Nanobody design against an AraC-type arabinose-binding/dimerisation domain

The target is an AraC-type arabinose-binding/dimerisation domain-containing protein from Enterobacterales.

Target sequence: MTTTLSFSFQHRPLVPFAHDYAHGDQEDWHQHDCAQLLHILSGVVRVATPVGYWVVPPGRGVWLPAGTPHALRMTGNVAARTLFIDPLARADLPAGCQIVQITPLLRELIVSSRRWRNAMPPPAATKEFMN

Starting nanobody, numbered sequentially along the chain: QVQLVESGGGLVQAGGSLRLSCAASGRTSGISEMGWFRQAPGKEREFVAVVDLIEGYTDYAHSVKGRFTISRDNAKNTVYLQMNSLKPEDTAVYYCAVLRPYGGELEVHYWGQGTQVTVSS

The two are predicted to dock like this:
């Protein structure tokens, strides 16, 4: 299986991605072993899970615990910035899906984290996010 | 559906340069990452380079870092691979790819048909 570019969580608690969606774009039901913080810069994302449904506006995020099945639907053009988080990085990560507030500092860490995707993140940035 | 068309392959002597192009067409909204893979005879297809079309960040396989440069022209939905200081071991079919995030990985969503690069000694 050489058709993927894997970002290992070994020595890396965070793996960032950016994705821009057009109005009406969808991601079908899927799940993965990492937790996900989906942060919305513009547009609105509707997130469905087996236990709930969330509407995520700009400036907010949704926390999806590891293994949570979910589907996405985009309203308006959506700029999404996602962190995939190793669930073993902390024992006290939230167990349930929830809307989260994205502080200005966290927003800058999420947006700037793309510079470290294939390398160890700077210790200060990792410490700030993990705290 | 996305179609990928590579161009720019060919025969070149060691130490030479080539520039590959890959144009994406069709439903290109939502494309966030594009890259190049290569497959030498008898070997598995391997990663070469990737570029983030949103913010322009790049990554490279260790074997090509410093010699190859990936770049993009978003207005044309095109990515380029500038290959300098070519070596015989760079001989391969080079494939353009569209990648999508899947958990902590980028998974290839669409492949091009490939373009042959042959580096003679």

All structures and binding effects described here are computed predictions, not measurements.

The first trial is p.Gly30Pro/p.Glu33Asn/p.Val50Ser/p.Tyr57Thr. What these edits do is sharply reduce predicted binding. No reliable pose emerges. In the starting binder, CDR1 Glu33 forms a salt bridge with target Arg117, and CDR2 Tyr57 lies against target Arg114 and Arg115. Removing that charge and that ring is plausibly costlier than changing the little-engaged Gly30 and Val50. The start remains the running best.

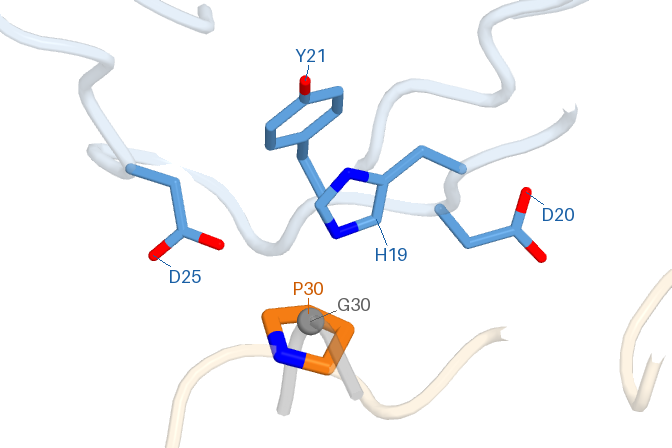
p.Gly30Pro near target His19, Asp20 and Asp25, with the old side chain gray, the new one orange and target residues blue. These views use one predicted model apiece and draw its polar contacts as dashes; the discussion ignores those that don't recur across predictions.

The second trial is p.Thr58Ser/p.Asp59Asn. The variant's predicted affinity for the target increases. In CDR2, Asp59 only grazed target Asn118, whereas Asn59 hydrogen-bonds to target Arg117, including its backbone, and rests against it and Pro123. An amide can donate hydrogen bonds as well as accept them, which may suit this spot better than a carboxylate. Binder position 58 also gains a backbone hydrogen bond to target Asn118. Both edits carry forward.

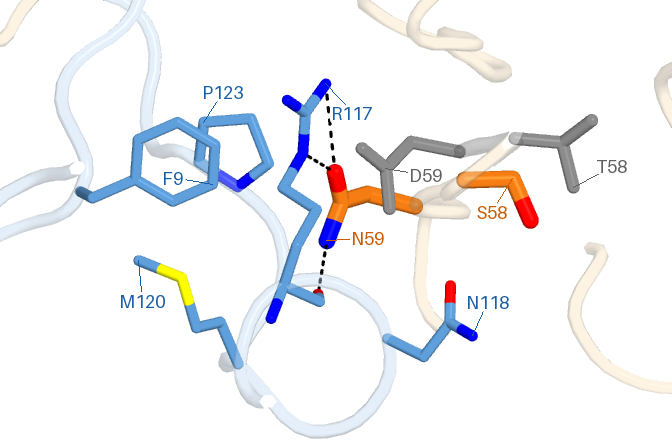
p.Thr58Ser/p.Asp59Asn beside target Arg117, Asn118 and Pro123.

The third trial is p.Ser32Asn/p.Tyr102Val/p.Gly104Pro/p.Glu107Met. The predicted consequence is strengthened binding. CDR1 Asn32 reaches the backbone of target Asp20 with a hydrogen bond that serine lacked. In CDR3, Pro104 sits against target His32, Cys34 and Phe84, supplying nonpolar surface where glycine made only glancing contact. Val102 gives up tyrosine's hydrogen bond to the backbone of target Gln31, and position 107 moves from target Thr4 to Thr2. All four edits enter the running best, with the credit undivided.

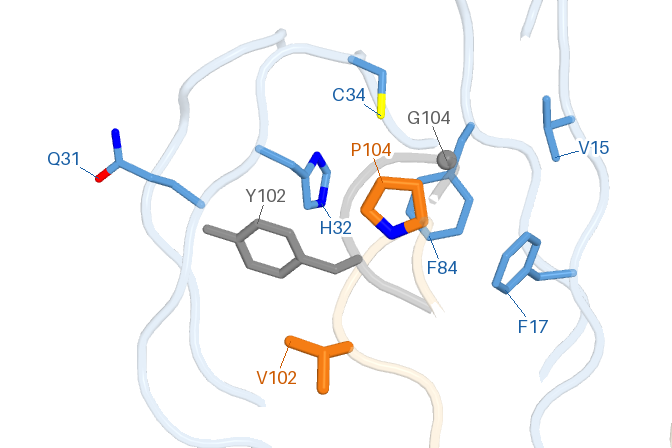
p.Tyr102Val/p.Gly104Pro near target Gln31, His32, Cys34 and Phe84.

The fourth trial is p.Leu99Asp/p.Leu106Ile. This variant should bind much less tightly than the running best. It has no dependable pose. Both CDR3 leucines met hydrophobic surface: Leu99 touched target Leu5, while Leu106 paired its backbone with that residue and leaned on target Phe7 and Phe17. A charge at 99 probably suits this patch poorly, and isoleucine's different branching may also matter.

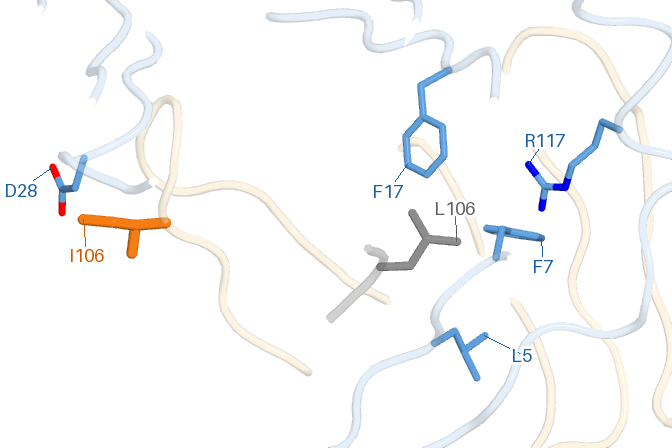
p.Leu106Ile overlaid on the earlier pose, near target Leu5, Phe7 and Phe17.

The fifth trial is p.Asn59Arg/p.Gly103Ile. The resulting binder is a much weaker predicted hit than the running best. Its placement is uncertain. Arginine replaces the amide that bonded to target Arg117, potentially bringing like charges together. In CDR3, Gly103 skimmed target Phe17, His30, His32 and Phe84, where a side chain may not fit.

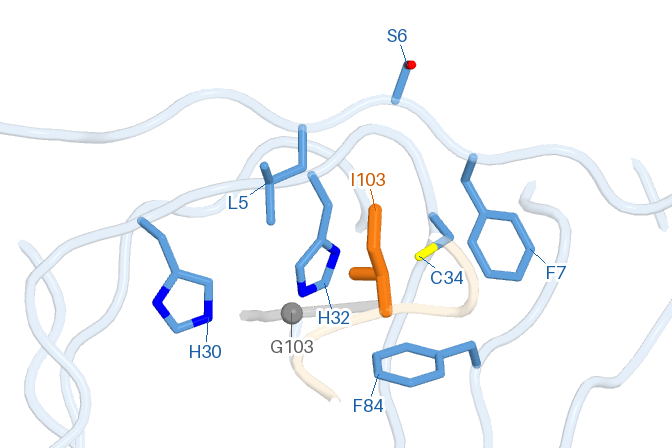
p.Gly103Ile near target His30, His32 and Phe84.

The sixth trial is p.Ser58Thr/p.Pro104Gly. What these reversions do is reduce predicted binding. Binder Thr58 keeps the backbone bond to target Asn118, so that bond does not require serine. Gly104 loses proline's close fit against target His32, Cys34 and Phe84. The pose shifts, and binder Asn32 trades its bond to the backbone of target Asp20 for one to Ala18. Losing the proline is the likelier cause, though it is not isolated.

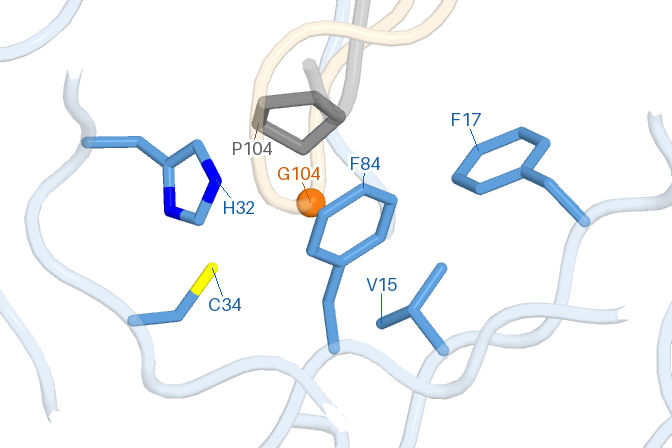
p.Pro104Gly near target His32, Cys34 and Phe84.

The seventh trial is p.Gly30Ser/p.Ile54Ala. The variant's computed affinity increases. CDR1 Ser30 adds a hydroxyl that bonds to target Asp25. CDR2 Ala54 still touches target Ala18 and His19 but lets go of Asp20. Meanwhile binder Glu33 gains packing and a hydrogen bond with target His19, and binder Asp52 switches its salt bridge from target Arg114 to Arg117. The smaller side chain may let these neighbours settle closer. This pair joins the running best.

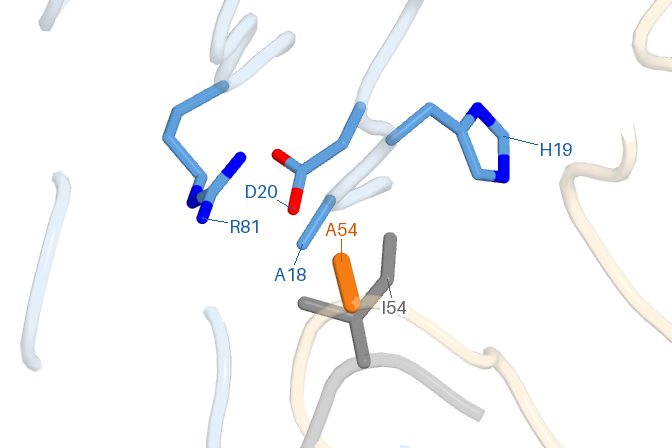
p.Ile54Ala beside target Ala18, His19 and Asp20.

The eighth trial is p.Ser29Val/p.Ser58Gln/p.Pro101Ile/p.Val108Ala. The modelled consequence is greatly weakened binding. No convincing complex forms. In CDR3, Pro101 lay on target Phe17 and His19, and Val108 met target Thr3 through both backbone pairing and packing. Losing proline's rigidity and trimming the valine could each loosen the loop, although the edits at 29 and 58 cannot be excluded.

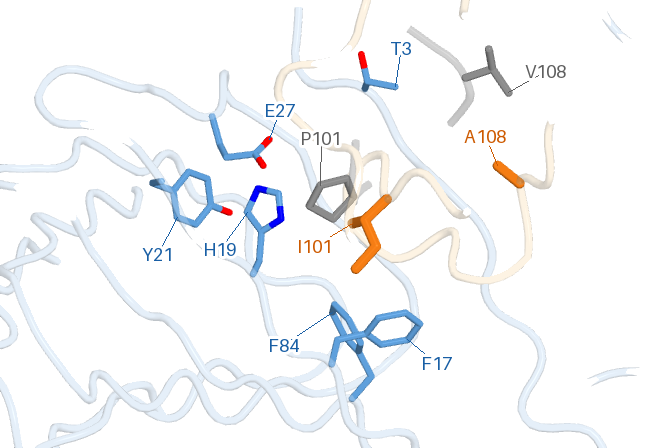
p.Pro101Ile/p.Val108Ala near target Thr3, Phe17 and His19.

The ninth trial is p.Asp52Asn/p.Ala54Ile. This variant should bind about as well as the running best. Binder Asp52 and Glu33 both lose their salt bridges to target Arg117, and Glu33 stops packing against target His19. In exchange, binder Asn52 and Tyr57 hydrogen-bond to the backbone of target Ala18, and Ile54 reaches target Asp20. The changes appear to offset each other, and neither edit is kept.

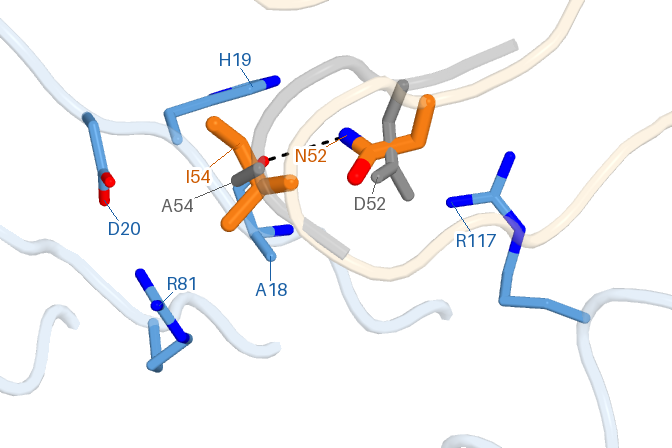
p.Asp52Asn/p.Ala54Ile near target Ala18, Asp20 and Arg117.

The tenth trial is p.Ala54Ile/p.Arg100Lys. This binder is a weaker predicted hit than the running best. CDR3 Arg100 only brushed target Gln26, and lysine makes no lasting contact. Ile54 regains target Asp20, but binder Glu33 loses target His19 and binder Asp52 swings back from target Arg117 to Arg114. Isoleucine's bulk may disturb these neighbours, this time without the compensating bonds seen alongside Asn52.

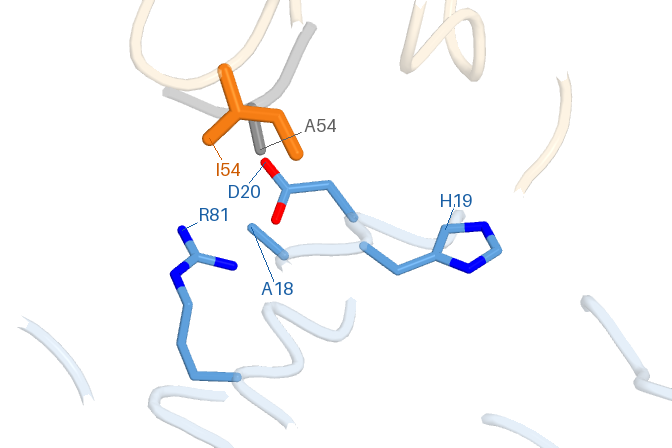
p.Ala54Ile beside target Ala18, His19 and Asp20.

The eleventh trial is p.Ser30Thr/p.Glu33Asp/p.Glu55Leu/p.Leu106Gly. What these edits do is cut predicted binding severely. The binder cannot be placed with confidence. Leucine cannot make CDR2 Glu55's salt bridges to target Arg81 and Arg114, and glycine removes Leu106's cover of target Phe7 and Phe17. The shorter Asp33 may fall short of target His19 and Arg117, while Thr30 at least keeps a hydroxyl. Several losses could contribute.

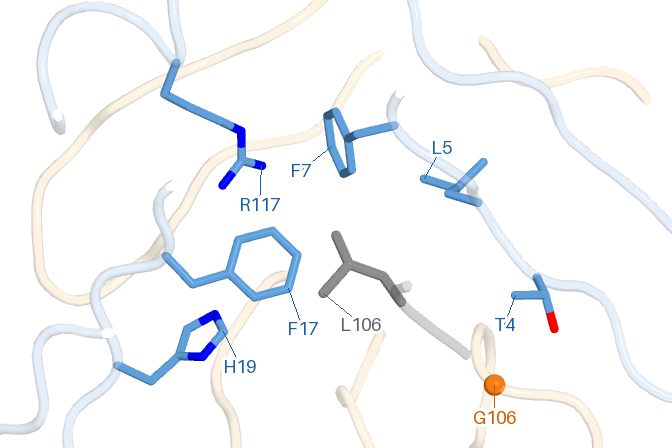
p.Leu106Gly overlaid on the earlier pose, near target Leu5, Phe7 and Phe17.

The twelfth trial is p.Tyr57Ala/p.Gly103Asp. The variant's predicted affinity decreases steeply. No trustworthy pose is found. Binder Tyr57 spread across the target helix at Arg114, Arg115, Arg117 and Asn118, and alanine cannot replace a ring lying against arginines. Asp103 also introduces charge near target Phe17 and Phe84, so either edit could be responsible.

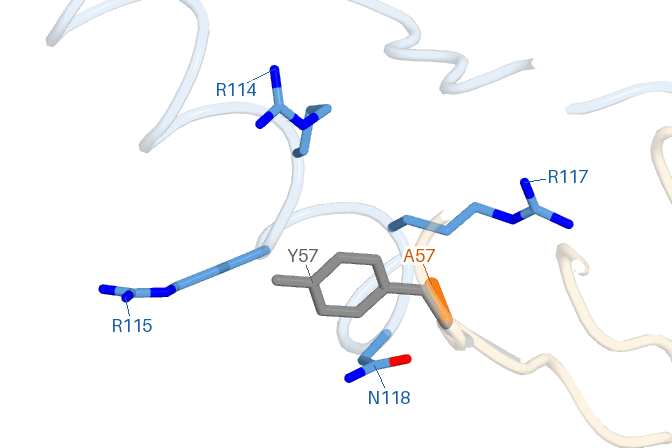
p.Tyr57Ala overlaid on the earlier pose, near target Arg114, Arg115, Arg117 and Asn118.

The thirteenth trial is p.Asp52Gln/p.Tyr57His/p.Pro104Arg/p.Glu105Phe. The expected consequence is greatly weakened binding. The pose is again unresolved. Gln52 removes the charge paired with target Arg117, and His57 offers the helix a smaller ring. Arg104 puts a long cation where proline fitted against target Cys34 and Phe84, and Phe105 cannot reproduce glutamate's hydrogen bond to target Ser6. Their separate effects are unknown.

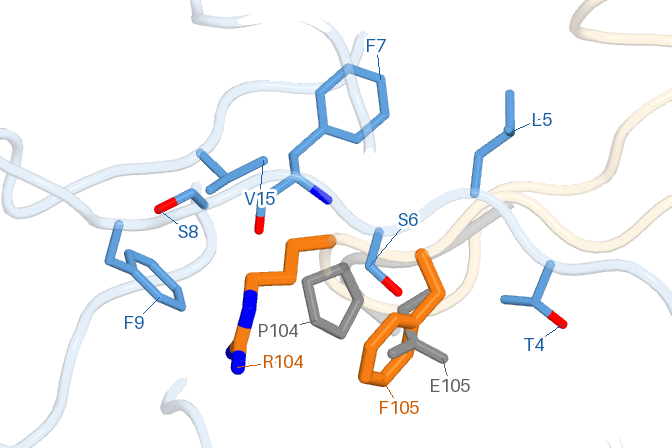
p.Pro104Arg/p.Glu105Phe overlaid on the earlier pose, near target Thr4, Ser6 and Phe7.

The fourteenth trial is p.Ser30Gly/p.Ala54Ile/p.Glu55Asp/p.Pro104Gly. This variant should bind far less tightly than the running best. It yields no credible pose. The reversions remove the hydroxyl bonded to target Asp25 and the ring against target Phe84, and restore bulk at 54. Binder Asp55 keeps its charge but may be too short to span target Arg81 and Arg114.

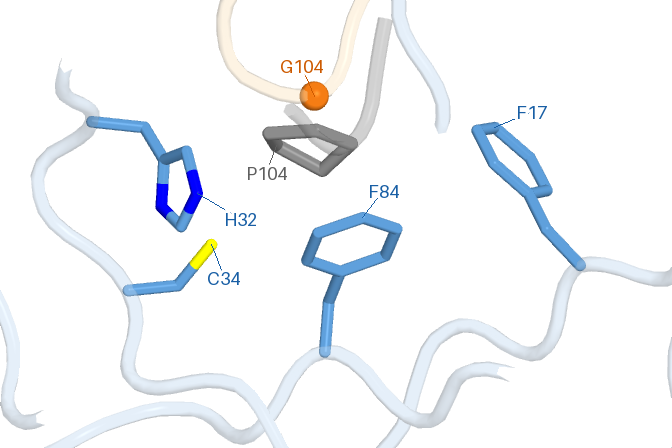
p.Pro104Gly overlaid on the earlier pose, near target His32, Cys34 and Phe84.

The fifteenth trial is p.Ala54Ile/p.Ser58Thr/p.Val102Tyr/p.Glu105Lys. The resulting binder is a weaker predicted hit than the running best. CDR3 Lys105 turns a like-charge approach to target Glu128 into a salt bridge, but gives up the hydrogen bond to target Ser6. Thr58 keeps its backbone bond, and Tyr102 finds no stable partner. With Ile54 present, binder Glu33 again loses target His19 and binder Asp52 loses target Arg117, which may outweigh the new charge pair.

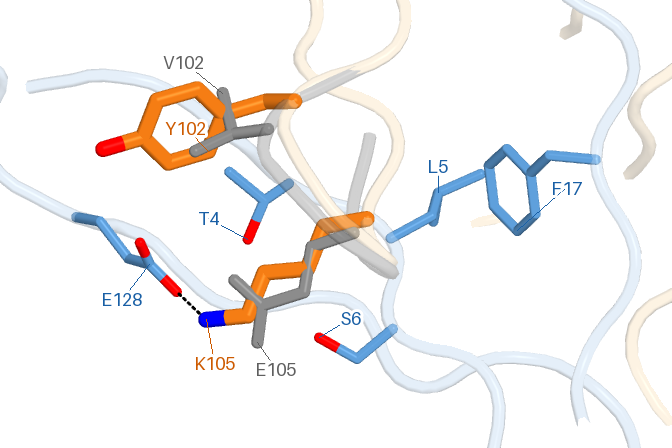
p.Val102Tyr/p.Glu105Lys near target Ser6, Phe17 and Glu128.

The sixteenth trial is p.Asp52Thr/p.Leu99Val. What this pair does is strongly reduce predicted binding. No pose is well supported. Thr52 cannot form a salt bridge with target Arg117, and Val99 may not reach target Leu5. The Asn52 variant tolerated losing that charge, so branching at 52 or lost reach at 99 may matter more.

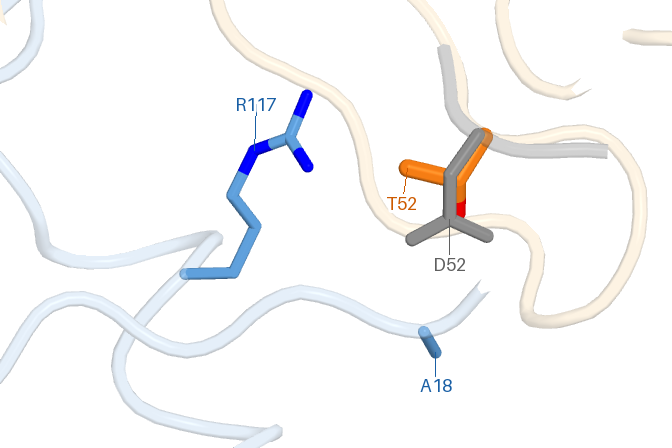
p.Asp52Thr overlaid on the earlier pose, near target Ala18 and Arg117.

The seventeenth trial is p.Ala54Ile/p.Ser58Thr/p.Asn59Asp/p.Met107Glu. The variant's modelled affinity decreases greatly. Binder Asp59 loses asparagine's hydrogen bonds to target Arg117 and its contact with target Phe7, and merely brushes Met120. Binder Glu33 also comes off target His19, and binder Val50 off target Leu5. Thr58 and Glu107 keep their predecessors' contacts, pointing to the lost amide, perhaps compounded by Ile54.

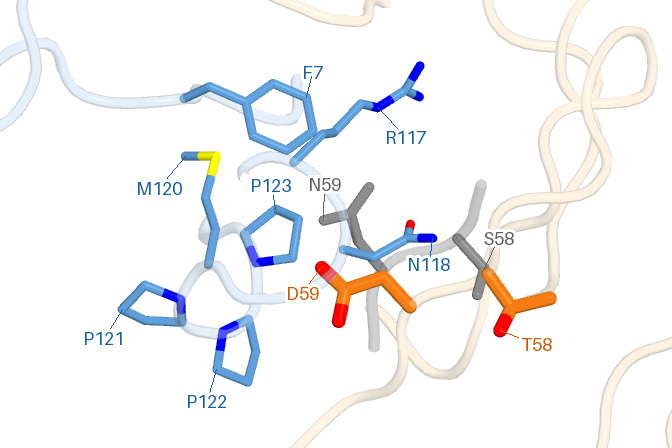
p.Ser58Thr/p.Asn59Asp near target Phe7, Arg117, Asn118 and Met120.

The eighteenth trial is p.Ser30Gly/p.Ala54Asp/p.Gly103Leu/p.Leu106Asp. The predicted consequence is much weakened binding. The complex has no reliable geometry. Binder Asp106 substitutes charge for the leucine against target Phe7 and Phe17, a likely mismatch. Asp54 brings an acid near target Asp20, Leu103 adds bulk to the loop, and Gly30 cannot make serine's bond to target Asp25.

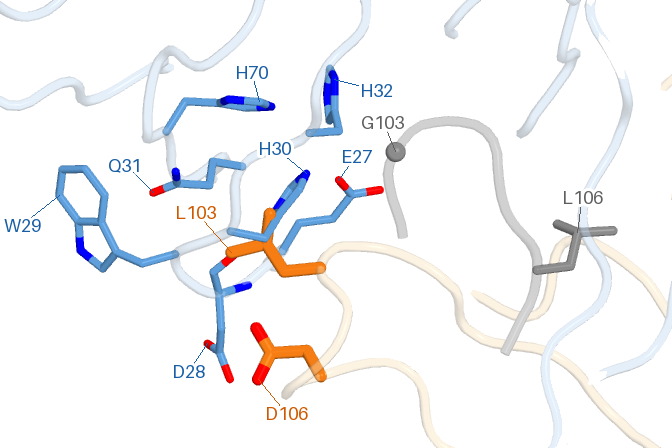
p.Gly103Leu/p.Leu106Asp overlaid on the earlier pose, near target Asp28, His30 and His32.

The overall best is the design from the seventh trial, predicted to bind far better than the start, with a confidently modelled interface. It carries p.Gly30Ser/p.Ser32Asn/p.Ile54Ala/p.Thr58Ser/p.Asp59Asn/p.Tyr102Val/p.Gly104Pro/p.Glu107Met.

Final sequence: QVQLVESGGGLVQAGGSLRLSCAASGRTSSINEMGWFRQAPGKEREFVAVVDLAEGYSNYAHSVKGRFTISRDNAKNTVYLQMNSLKPEDTAVYYCAVLRPVGPELMVHYWGQGTQVTVSS

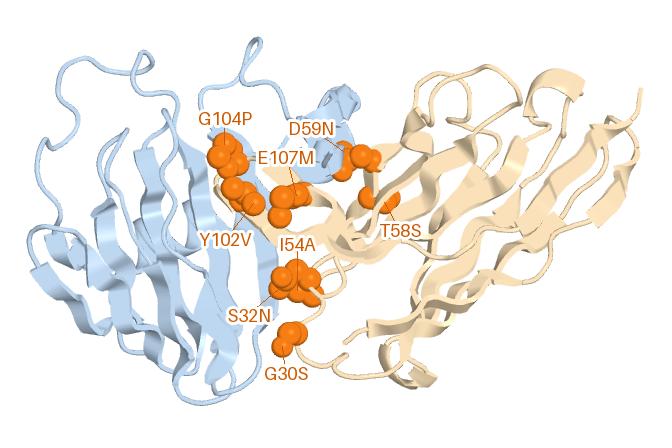
The final complex, with the target pale blue, the binder pale orange and side chains that differ from the start as orange spheres.

The predictions favor a CDR3 that pairs its backbone with the target's N-terminal strand, through binder Leu106 and Val108 against target Leu5 and Thr3. They favor nonpolar side chains around it: binder Leu99 and framework Phe37 and Phe47 on target Leu5, Leu106 on target Phe7 and Phe17, and prolines at 101 and 104 against target Phe17 and Phe84 respectively.

Toward target Arg81, Arg114 and Arg117, they favor glutamates at binder positions 33 and 55, aspartate or possibly asparagine at 52, tyrosine at 57 and a neutral amide at 59. Along target Ala18 to Asp25, they favor a small residue at 54 and hydrogen-bond donors at 30 and 32.

They argue against charge at binder positions 59, 99, 104 and 106, any side chain at 103, and shortening Glu33, Glu55 or Tyr57. Every trial combines edits, so these preferences are inferences about individual positions, and are least certain where no pose could be established.